# An antibody Fv against a Rhizobium response regulator

The starting design is an antibody Fv that sits on a two-component response regulator protein from Rhizobium, meeting it mostly through the light chain. All structures and outcomes here are computed, so statements about binding describe the quality of a predicted interface and rest on no experiment.

Target sequence: MQRPFSFAGRFYLIVEDEYLAASSMVMALEDAGAEVAGPVSNVAGALKLVSERASKFEAAILDINLRGTMAHPAAERLAEEGIPFVVVTGYDCGSVPEPFSMMPCLNKPCDEQELLTVLAGLPVRRRPGLHRSI

Starting design: VH: QVQLQQWGAGLLKPSETLSLTCAVYGGSLSGDWWSWIRQPPGKGLEWIGEIDHSGSTNYNPSLKSRVTMSVDTSKNQFSLKVSSVTAADTAVYFCARGNDDVGGMDVWGKGTTVTVSS VL: QSVLTQPPSASGTPGQRVSISCSGSSSIIRGTLVWWYQQLPGTAPKLLIFFDDERPSGVPDRFSGSKSGTSASLAISGLRSEDEADYYCAAEDFDRQMWVFGTGTKVTVL

In silico complex, binder last:
């Protein structure tokens, strides 16, 4: 048994512009007992959710290309808030540009177990006592 | 500043194909998503679909079997076709720009009234 | 079919505050972001609020958006006769793979 980690009560941000990919990731996380913010399909929407809920997020799943726009501003903001993230991409993970090349990476379509395994291995965040309204 | 101008035939018979065009002024098709939305008389708004400059589309699943959207990058235009129309397709049809900065539709055409008669 | 429910009408006198609710599933309203559109009689919709509570340039600050639980709200303070219009909320429904608009609210200025 190699699953001391529990997703129950943990909150994840999904930044993904492809509806089916996003819906699949939501299903995987919710089936594991997690809560999900988003999905959001663009960088500006991701920045909005981070600004409002940064202390709630355990981690984020970040597509590096959102409707033709690179996700660097979202990655920078996640790093500023201390929110760990995994990169997902339709491209080969070996060809992603810096700074994304230094992050955990998954190719789309993502296997559910592989996604959950990578998320469970991310650094643990500190949890604040106060939440924004649901 | 982006502006949208739209046109197409406003009176159709049942079973005909609705065809509308929207021209983009003051901006390029690239970088944004371009939508069609319709509004039956006295009713609310219904999203039909969206297209990007490469021709990649997302359609409202309830309309997908009858809808085709296209782009003409040389004319800076995008178009809507709805096949096999009925009276239920009578509506004002709007084109709109999906802007990444606001994540939604921030510039709209003035609308084209389409009536399907018998 | 839209899953975002709004009251069919709301009214107020000049200077009053009017609020419009937008109710939907937890995954749409709580999980993601909400937009609001104003449609003046005989015109195209105009973006009024984006990302729950942000205003585009040129939209007066008497229009405000908020969200709590499975409900979003648009408030119009200092109601004016020019605010008489239809108002629609909107969101992306990732499960249905589409944008959805609310059922619409007609605001009447008495």
């Amino acid at each position: 048994m190699q699953r001391p980690f529990s997703f129950a009560g943990r909150f994840y941000l999904i930044v993904e512009d492809e509806y089916l990919a996003a819906s699949s990731m939501v299903m995987a996380l919710e089936d594991a007992g997690a809560e999900v913010a988003g999905p959001v399909s663009n960088v500006a929407g991701a920045l909005k959710l981070v600004s409002e809920r940064a202390s709630k997020f355990e981690a984020a799943i970040l597509d590096i290309n959102l409707r033709g726009t690179m996700a660097h501003p979202a990655a920078e903001r996640l790093a500023e808030e201390g929110i760990p993230f995994v990169v997902v991409t339709g491209y080969d993970c070996g060809s992603v540009p810096e700074p994304f090349s230094m992050m955990p990476c998954l190719n789309k379509p993502c296997d559910e177990q592989e996604l959950l395994t990578v998320l469970a291995g991310l650094p643990v965040r500190r949890r604040p006592g106060l939440h924004r309204s649901i | 500043q982006v502006q949208l101008q739209q046109w197409g035939a406003g009176l159709l018979k049942p079973s005909e194909t609705l065809s509308l065009t929207c021209a983009v002024y003051g901006g390029s098709l690239s970088g944004d998503w371009w939508s069609w939305i319709r509004q039956p008389p006295g009713k609310g708004l219904e999203w039909i679909g969206e297209i990007d400059h490469s021709g990649s589309t997302n359609y409202n699943p309830s309309l997908k079997s009858r809808v085709t959207m296209s782009v003409d990058t040389s004319k800076n235009q995008f178009s809507l076709k709805v096949s096999s129309v009925t009276a239920a397709d009578t509506a004002v049809y709007f084109c709109a720009r999906g802007n990444d900065d606001v994540g939604g539709m921030d510039v709209w055409g003035k609308g084209t009234t389409v009536t399907v008669s018998s | 079919q839209s899953v975002l429910t709004q009251p069919p009408s709301a009214s107020g006198t000049p200077g009053q505050r009017v609020s419009i609710s937008c109710s939907g599933s937890s995954s749409i309203i709580r999980g993601t972001l909400v937009w609001w559109y104003q449609q003046l009689p005989g015109t195209a919709p105009k973006l009024l609020i984006f990302f729950d509570d942000e205003r585009p340039s040129g939209v007066p600050d008497r229009f405000s958006g908020s969200k709590s639980g499975t409900s979003a709200s648009l408030a119009i303070s200092g109601l004016r006769s020019e605010d008489e219009a239809d108002y629609y909320c909107a969101a992306e429904d990732f499960d249905r793979q589409m944008w959805v608009f609310g059922t619409g609210t007609k605001v009447t200025v008495l």

Binder residues carry H: for the heavy chain or L: for the light chain, and target residues have no prefix. Numbering is sequential along each chain and follows no antibody scheme.

CDR-L1 lies along the target loop around G38 and V40, while CDR-L2 faces the helix bearing A44, G45 and K48. CDR-L3 covers the helical patch from Y19 to S23. The heavy chain reaches the loop at R67, an arginine that rests against H:W33 and forms salt bridges with H:E50 and L:E92. Each substitution is made in the working design, meaning the best one so far, and is judged against it.

## The light-chain loops L1 and L3

What does L:R30K do in CDR-L1?

It is strongly disfavored by the calculation. L:R30 has a backbone hydrogen bond with target R53, whereas the lysine design cannot be placed reliably on the target. Lysine keeps the positive charge, so arginine's shape or hydrogen-bonding pattern may help support the loop. The backbone contact alone does not explain so large a loss.

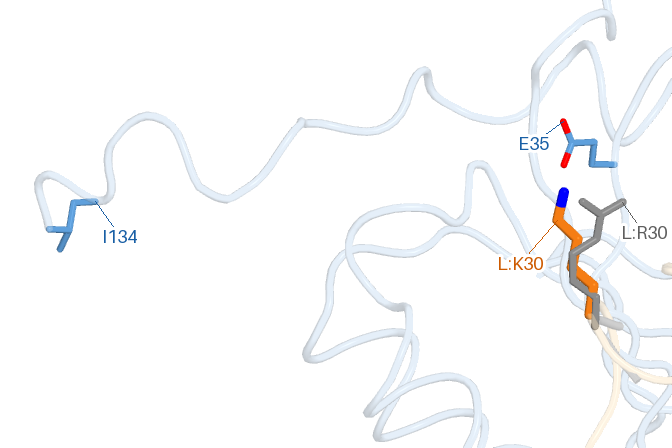
L:R30K is shown with target E35 and I134, with the old side chain in gray, the new one in orange and the target's residues in blue. In every panel, a dashed line is a polar contact in that particular model; some don't hold up in repeat predictions, and the text doesn't count them.

How does L:D95S fare in CDR-L3?

The design ranks far worse. The aspartate forms a hydrogen bond with target S23, and with serine no dependable binding arrangement emerges. Serine can also make hydrogen bonds, but it is shorter and neutral, so it may be a poorer partner for the target's hydroxyl group.

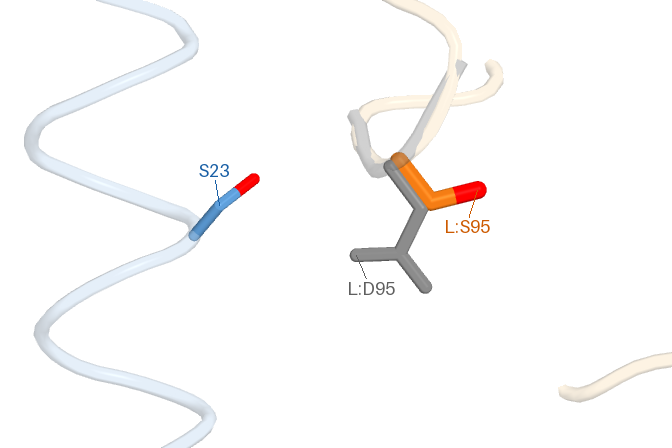
L:D95S is shown beside target S23.

What happens with L:Q97D, further along that loop?

Predicted binding is greatly reduced. The glutamine lies against target Y19 and L20, while the aspartate design has no trustworthy placement. A likely difficulty is that aspartate shortens the side chain and brings a charge, which prefers water, up to a largely nonpolar patch.

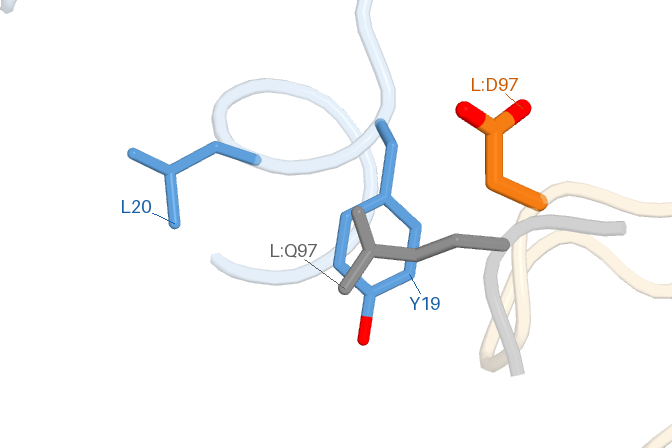
L:Q97D is shown with target Y19 and L20.

What is the effect of L:F94R, also in CDR-L3?

The predicted effect is strongly negative. The phenylalanine ring nestles among target Y19, A22 and P39, and with arginine the modelled complex becomes uncertain. These neighbors offer rings and a methyl group, which probably suit a flat hydrophobic side chain better than a flexible, charged one.

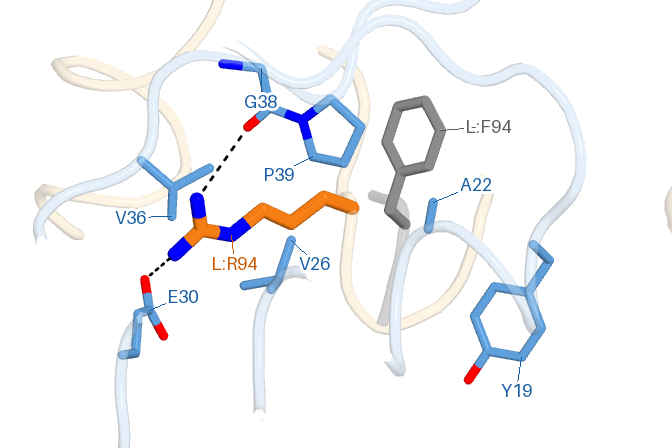
L:F94R is shown among target residues including Y19, A22 and P39.

How does an aromatic ring fare in L:Q97F?

This design ranks far worse. Glutamine's contact with target Y19 and L20 gives way to a complex too uncertain to interpret. Phenylalanine might seem a natural match for those residues, but its rigid bulk may not fit, or the loop may need glutamine's polar amide.

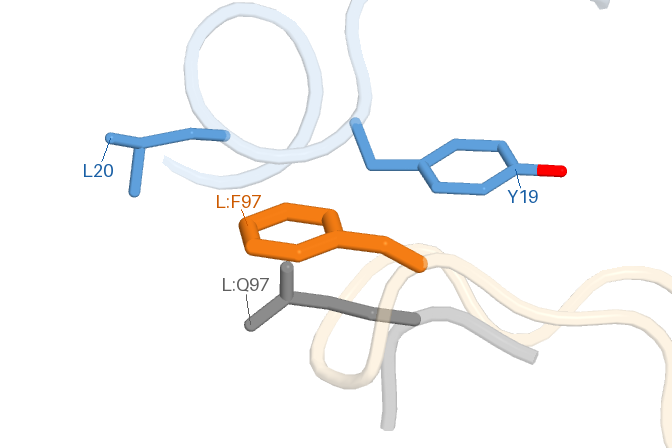
L:Q97F is shown next to target Y19 and L20.

What about a positive charge there, with L:Q97K?

The calculation strongly disfavors it, and the starting design remains the working design. Lysine is long and flexible enough, in principle, to lie along target Y19 and L20 as glutamine does, yet the Fv finds no reliable position. Reach alone appears insufficient, and neither sign of charge has been tolerated here.

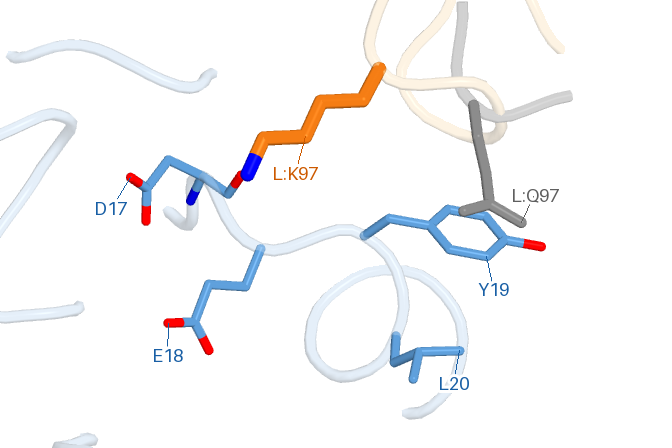
L:Q97K is shown with target D17, E18, Y19 and L20.

## Around target D17 and Y19

What does H:S56R do in CDR-H2?

Predicted binding is improved, and the substitution enters the working design. The serine has no consistent contact with the target, whereas the arginine forms a salt bridge with target D17. Its length probably carries a positive charge to an acidic loop residue that serine cannot reach, without giving up an existing contact.

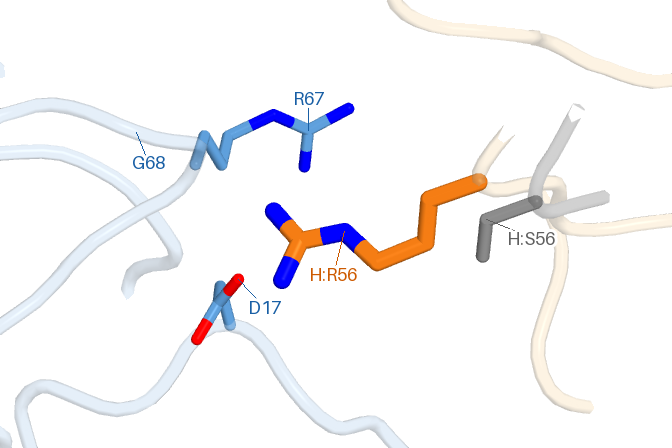
H:S56R is shown with target D17, R67 and G68.

With H:R56 in place, how does L:Q97V fare?

It ranks far worse than the new working design. Glutamine rests on target Y19 and L20, but valine yields no credible docked arrangement. Although hydrophobic, valine is short and branches close to the backbone, so it may fall short of the patch or crowd its own loop.

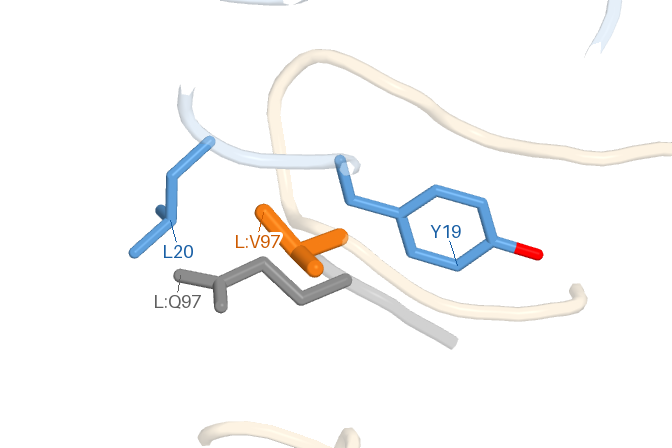
L:Q97V is shown beside target Y19 and L20.

What follows from L:Q97P?

Predicted binding is sharply reduced. The complex is again too uncertain to show what replaces the contact with target Y19 and L20. Proline restricts the backbone and removes its amide hydrogen, which could distort CDR-L3. Since acidic, basic, aromatic and branched replacements also fare badly, the broader inference is that this site prefers glutamine's combination of length, flexibility and neutral polarity.

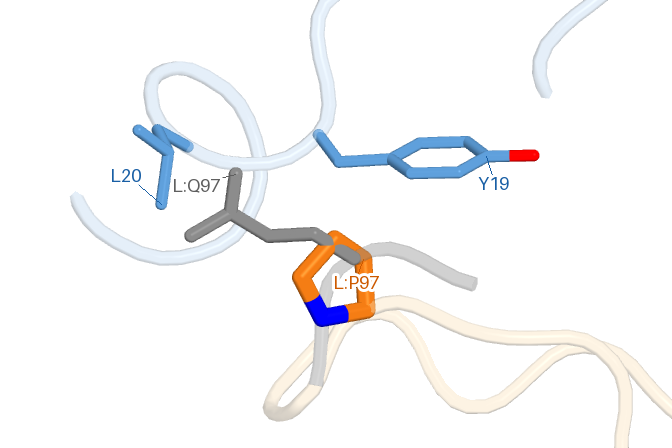
L:Q97P is shown with target Y19 and L20.

How does the neighboring position respond to L:M98I?

The predicted effect is large and negative. The methionine only grazes target Y19, yet the isoleucine design cannot be positioned with any certainty. So slight a contact does not account for the result. Methionine's unbranched chain may instead help the loop hold its shape.

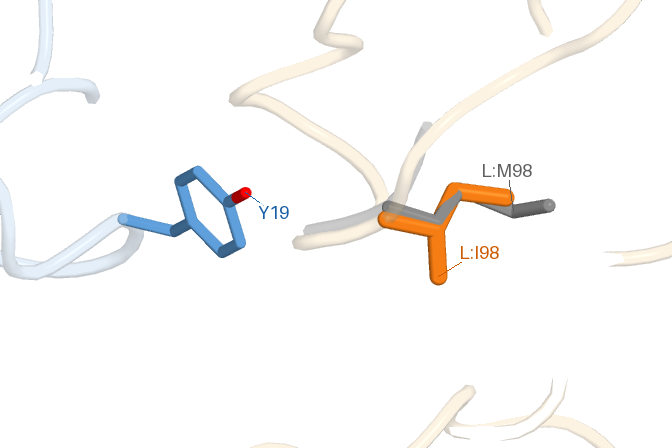
L:M98I is shown near target Y19.

## Around target G38 and K48

What happens when L:G31R adds a side chain to CDR-L1?

The design ranks far better and becomes the working design, with H:S56R retained. The glycine's backbone forms a hydrogen bond with the backbone of target G38. Arginine keeps that bond, lies against target V26 and V36, and makes a salt bridge with target E30.

Both parts of the side chain seem well matched, with the hydrocarbon stem suited to the valines and the charged tip to the glutamate. Elsewhere, the hydrogen bond from H:D100 to target T69 disappears, a loss that is apparently outweighed.

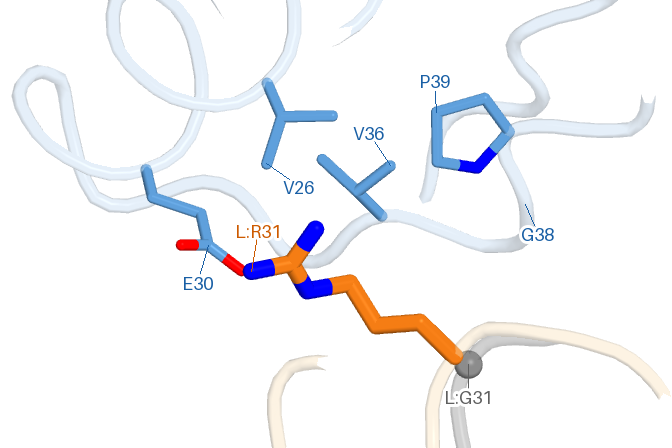
L:G31R is shown with target V26, E30, V36, G38 and P39.

What does shortening an acid with L:E54D do in CDR-L2?

Predicted binding is essentially unchanged, and the working design keeps L:E54. Glutamate both leans against target K48 and forms a salt bridge with it, while aspartate retains only the salt bridge. This suggests that the negative charge matters more here than the extra carbon.

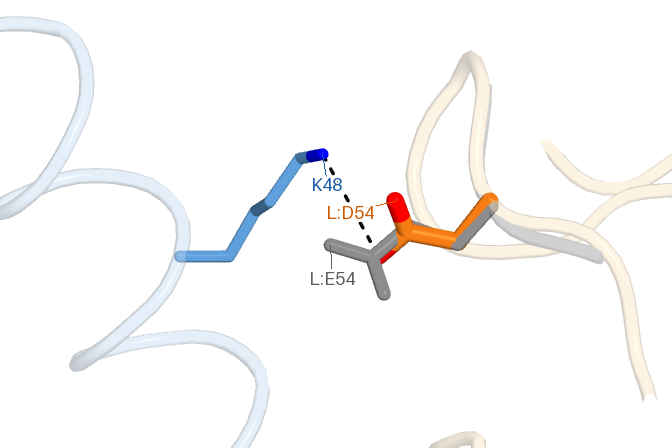
L:E54D is shown beside target K48.

## The heavy-chain loop H3

How does H:D100L fare in CDR-H3?

It is favored by the calculation and is carried forward. By this stage the aspartate only brushes target N42, A44, L66, R67 and T69, whereas leucine settles against R67. In addition, H:W33 gains a hydrogen bond to the backbone of R67, and L:F94 comes into contact with target S41.

An acid might seem the obvious neighbor for arginine, but R67 already pairs with H:E50 and L:E92. Leucine plausibly complements the nonpolar part of its side chain, and the changes elsewhere may contribute too.

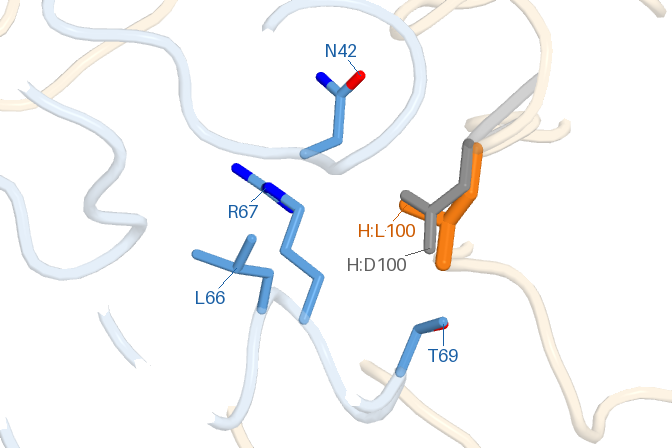
H:D100L is shown with target N42, L66, R67 and T69.

What is the effect of H:G103V in the same loop?

The design ranks worse, so the glycine stays. H:G103 scarcely meets target N42, while valine makes fuller contact with it, and L:T32 gains a hydrogen bond to the backbone of target P39. These added contacts do not explain the decline. Valine may restrict a backbone that needs glycine's freedom, or be a poor neighbor for the polar asparagine.

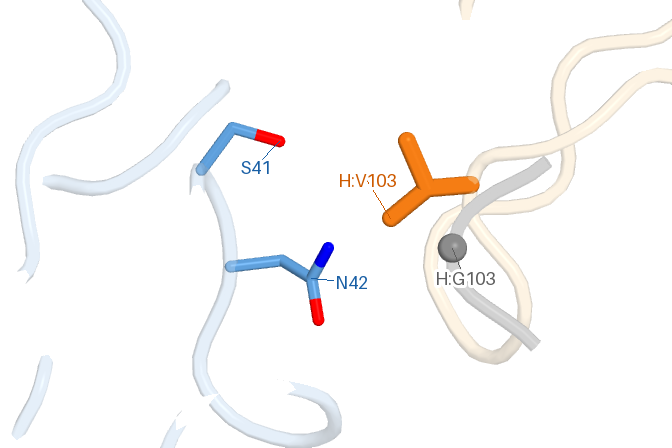
H:G103V is shown with target S41 and N42.

## The whole interface

The best design overall is H:S56R + L:G31R + H:D100L. It ranks far better than the start, and its interface is predicted with confidence.

Final design: VH: QVQLQQWGAGLLKPSETLSLTCAVYGGSLSGDWWSWIRQPPGKGLEWIGEIDHSGRTNYNPSLKSRVTMSVDTSKNQFSLKVSSVTAADTAVYFCARGNLDVGGMDVWGKGTTVTVSS VL: QSVLTQPPSASGTPGQRVSISCSGSSSIIRRTLVWWYQQLPGTAPKLLIFFDDERPSGVPDRFSGSKSGTSASLAISGLRSEDEADYYCAAEDFDRQMWVFGTGTKVTVL

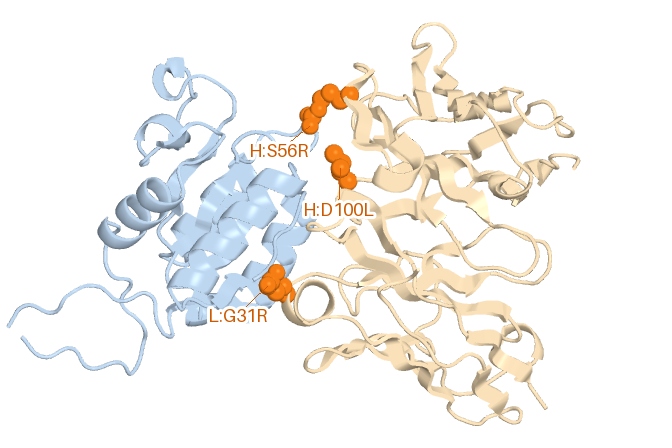
The whole final complex is shown with the target in pale blue, the binder in pale orange and the side chains that differ from the start as orange spheres.

What does this target want from a binder?

The predictions favor arginine at L:31, reaching past target V26 to E30 while its backbone stays bonded to G38. Around target R67, they favor the acids H:E50 and L:E92 together with the nonpolar surfaces of H:W33 and H:L100. Arginine is also preferred to serine at H:56, although its salt bridge to D17 is not among the final model's steady contacts.

On the target's Y19 helix, the preferred partners are aromatic L:F94, hydrogen-bonding L:D95 and neutral L:Q97. Along the K48 helix, the modelled interface uses hydrophobic L:L33 and L:F51 and acids at L:53 and L:54, with either acid serving at L:54.

The calculations argue against replacing L:Q97, putting arginine at L:94 or trimming L:D95 to serine. They also favor keeping L:R30, L:M98 and H:G103, where even modest substitutions reduce predicted binding despite little direct contact with the target.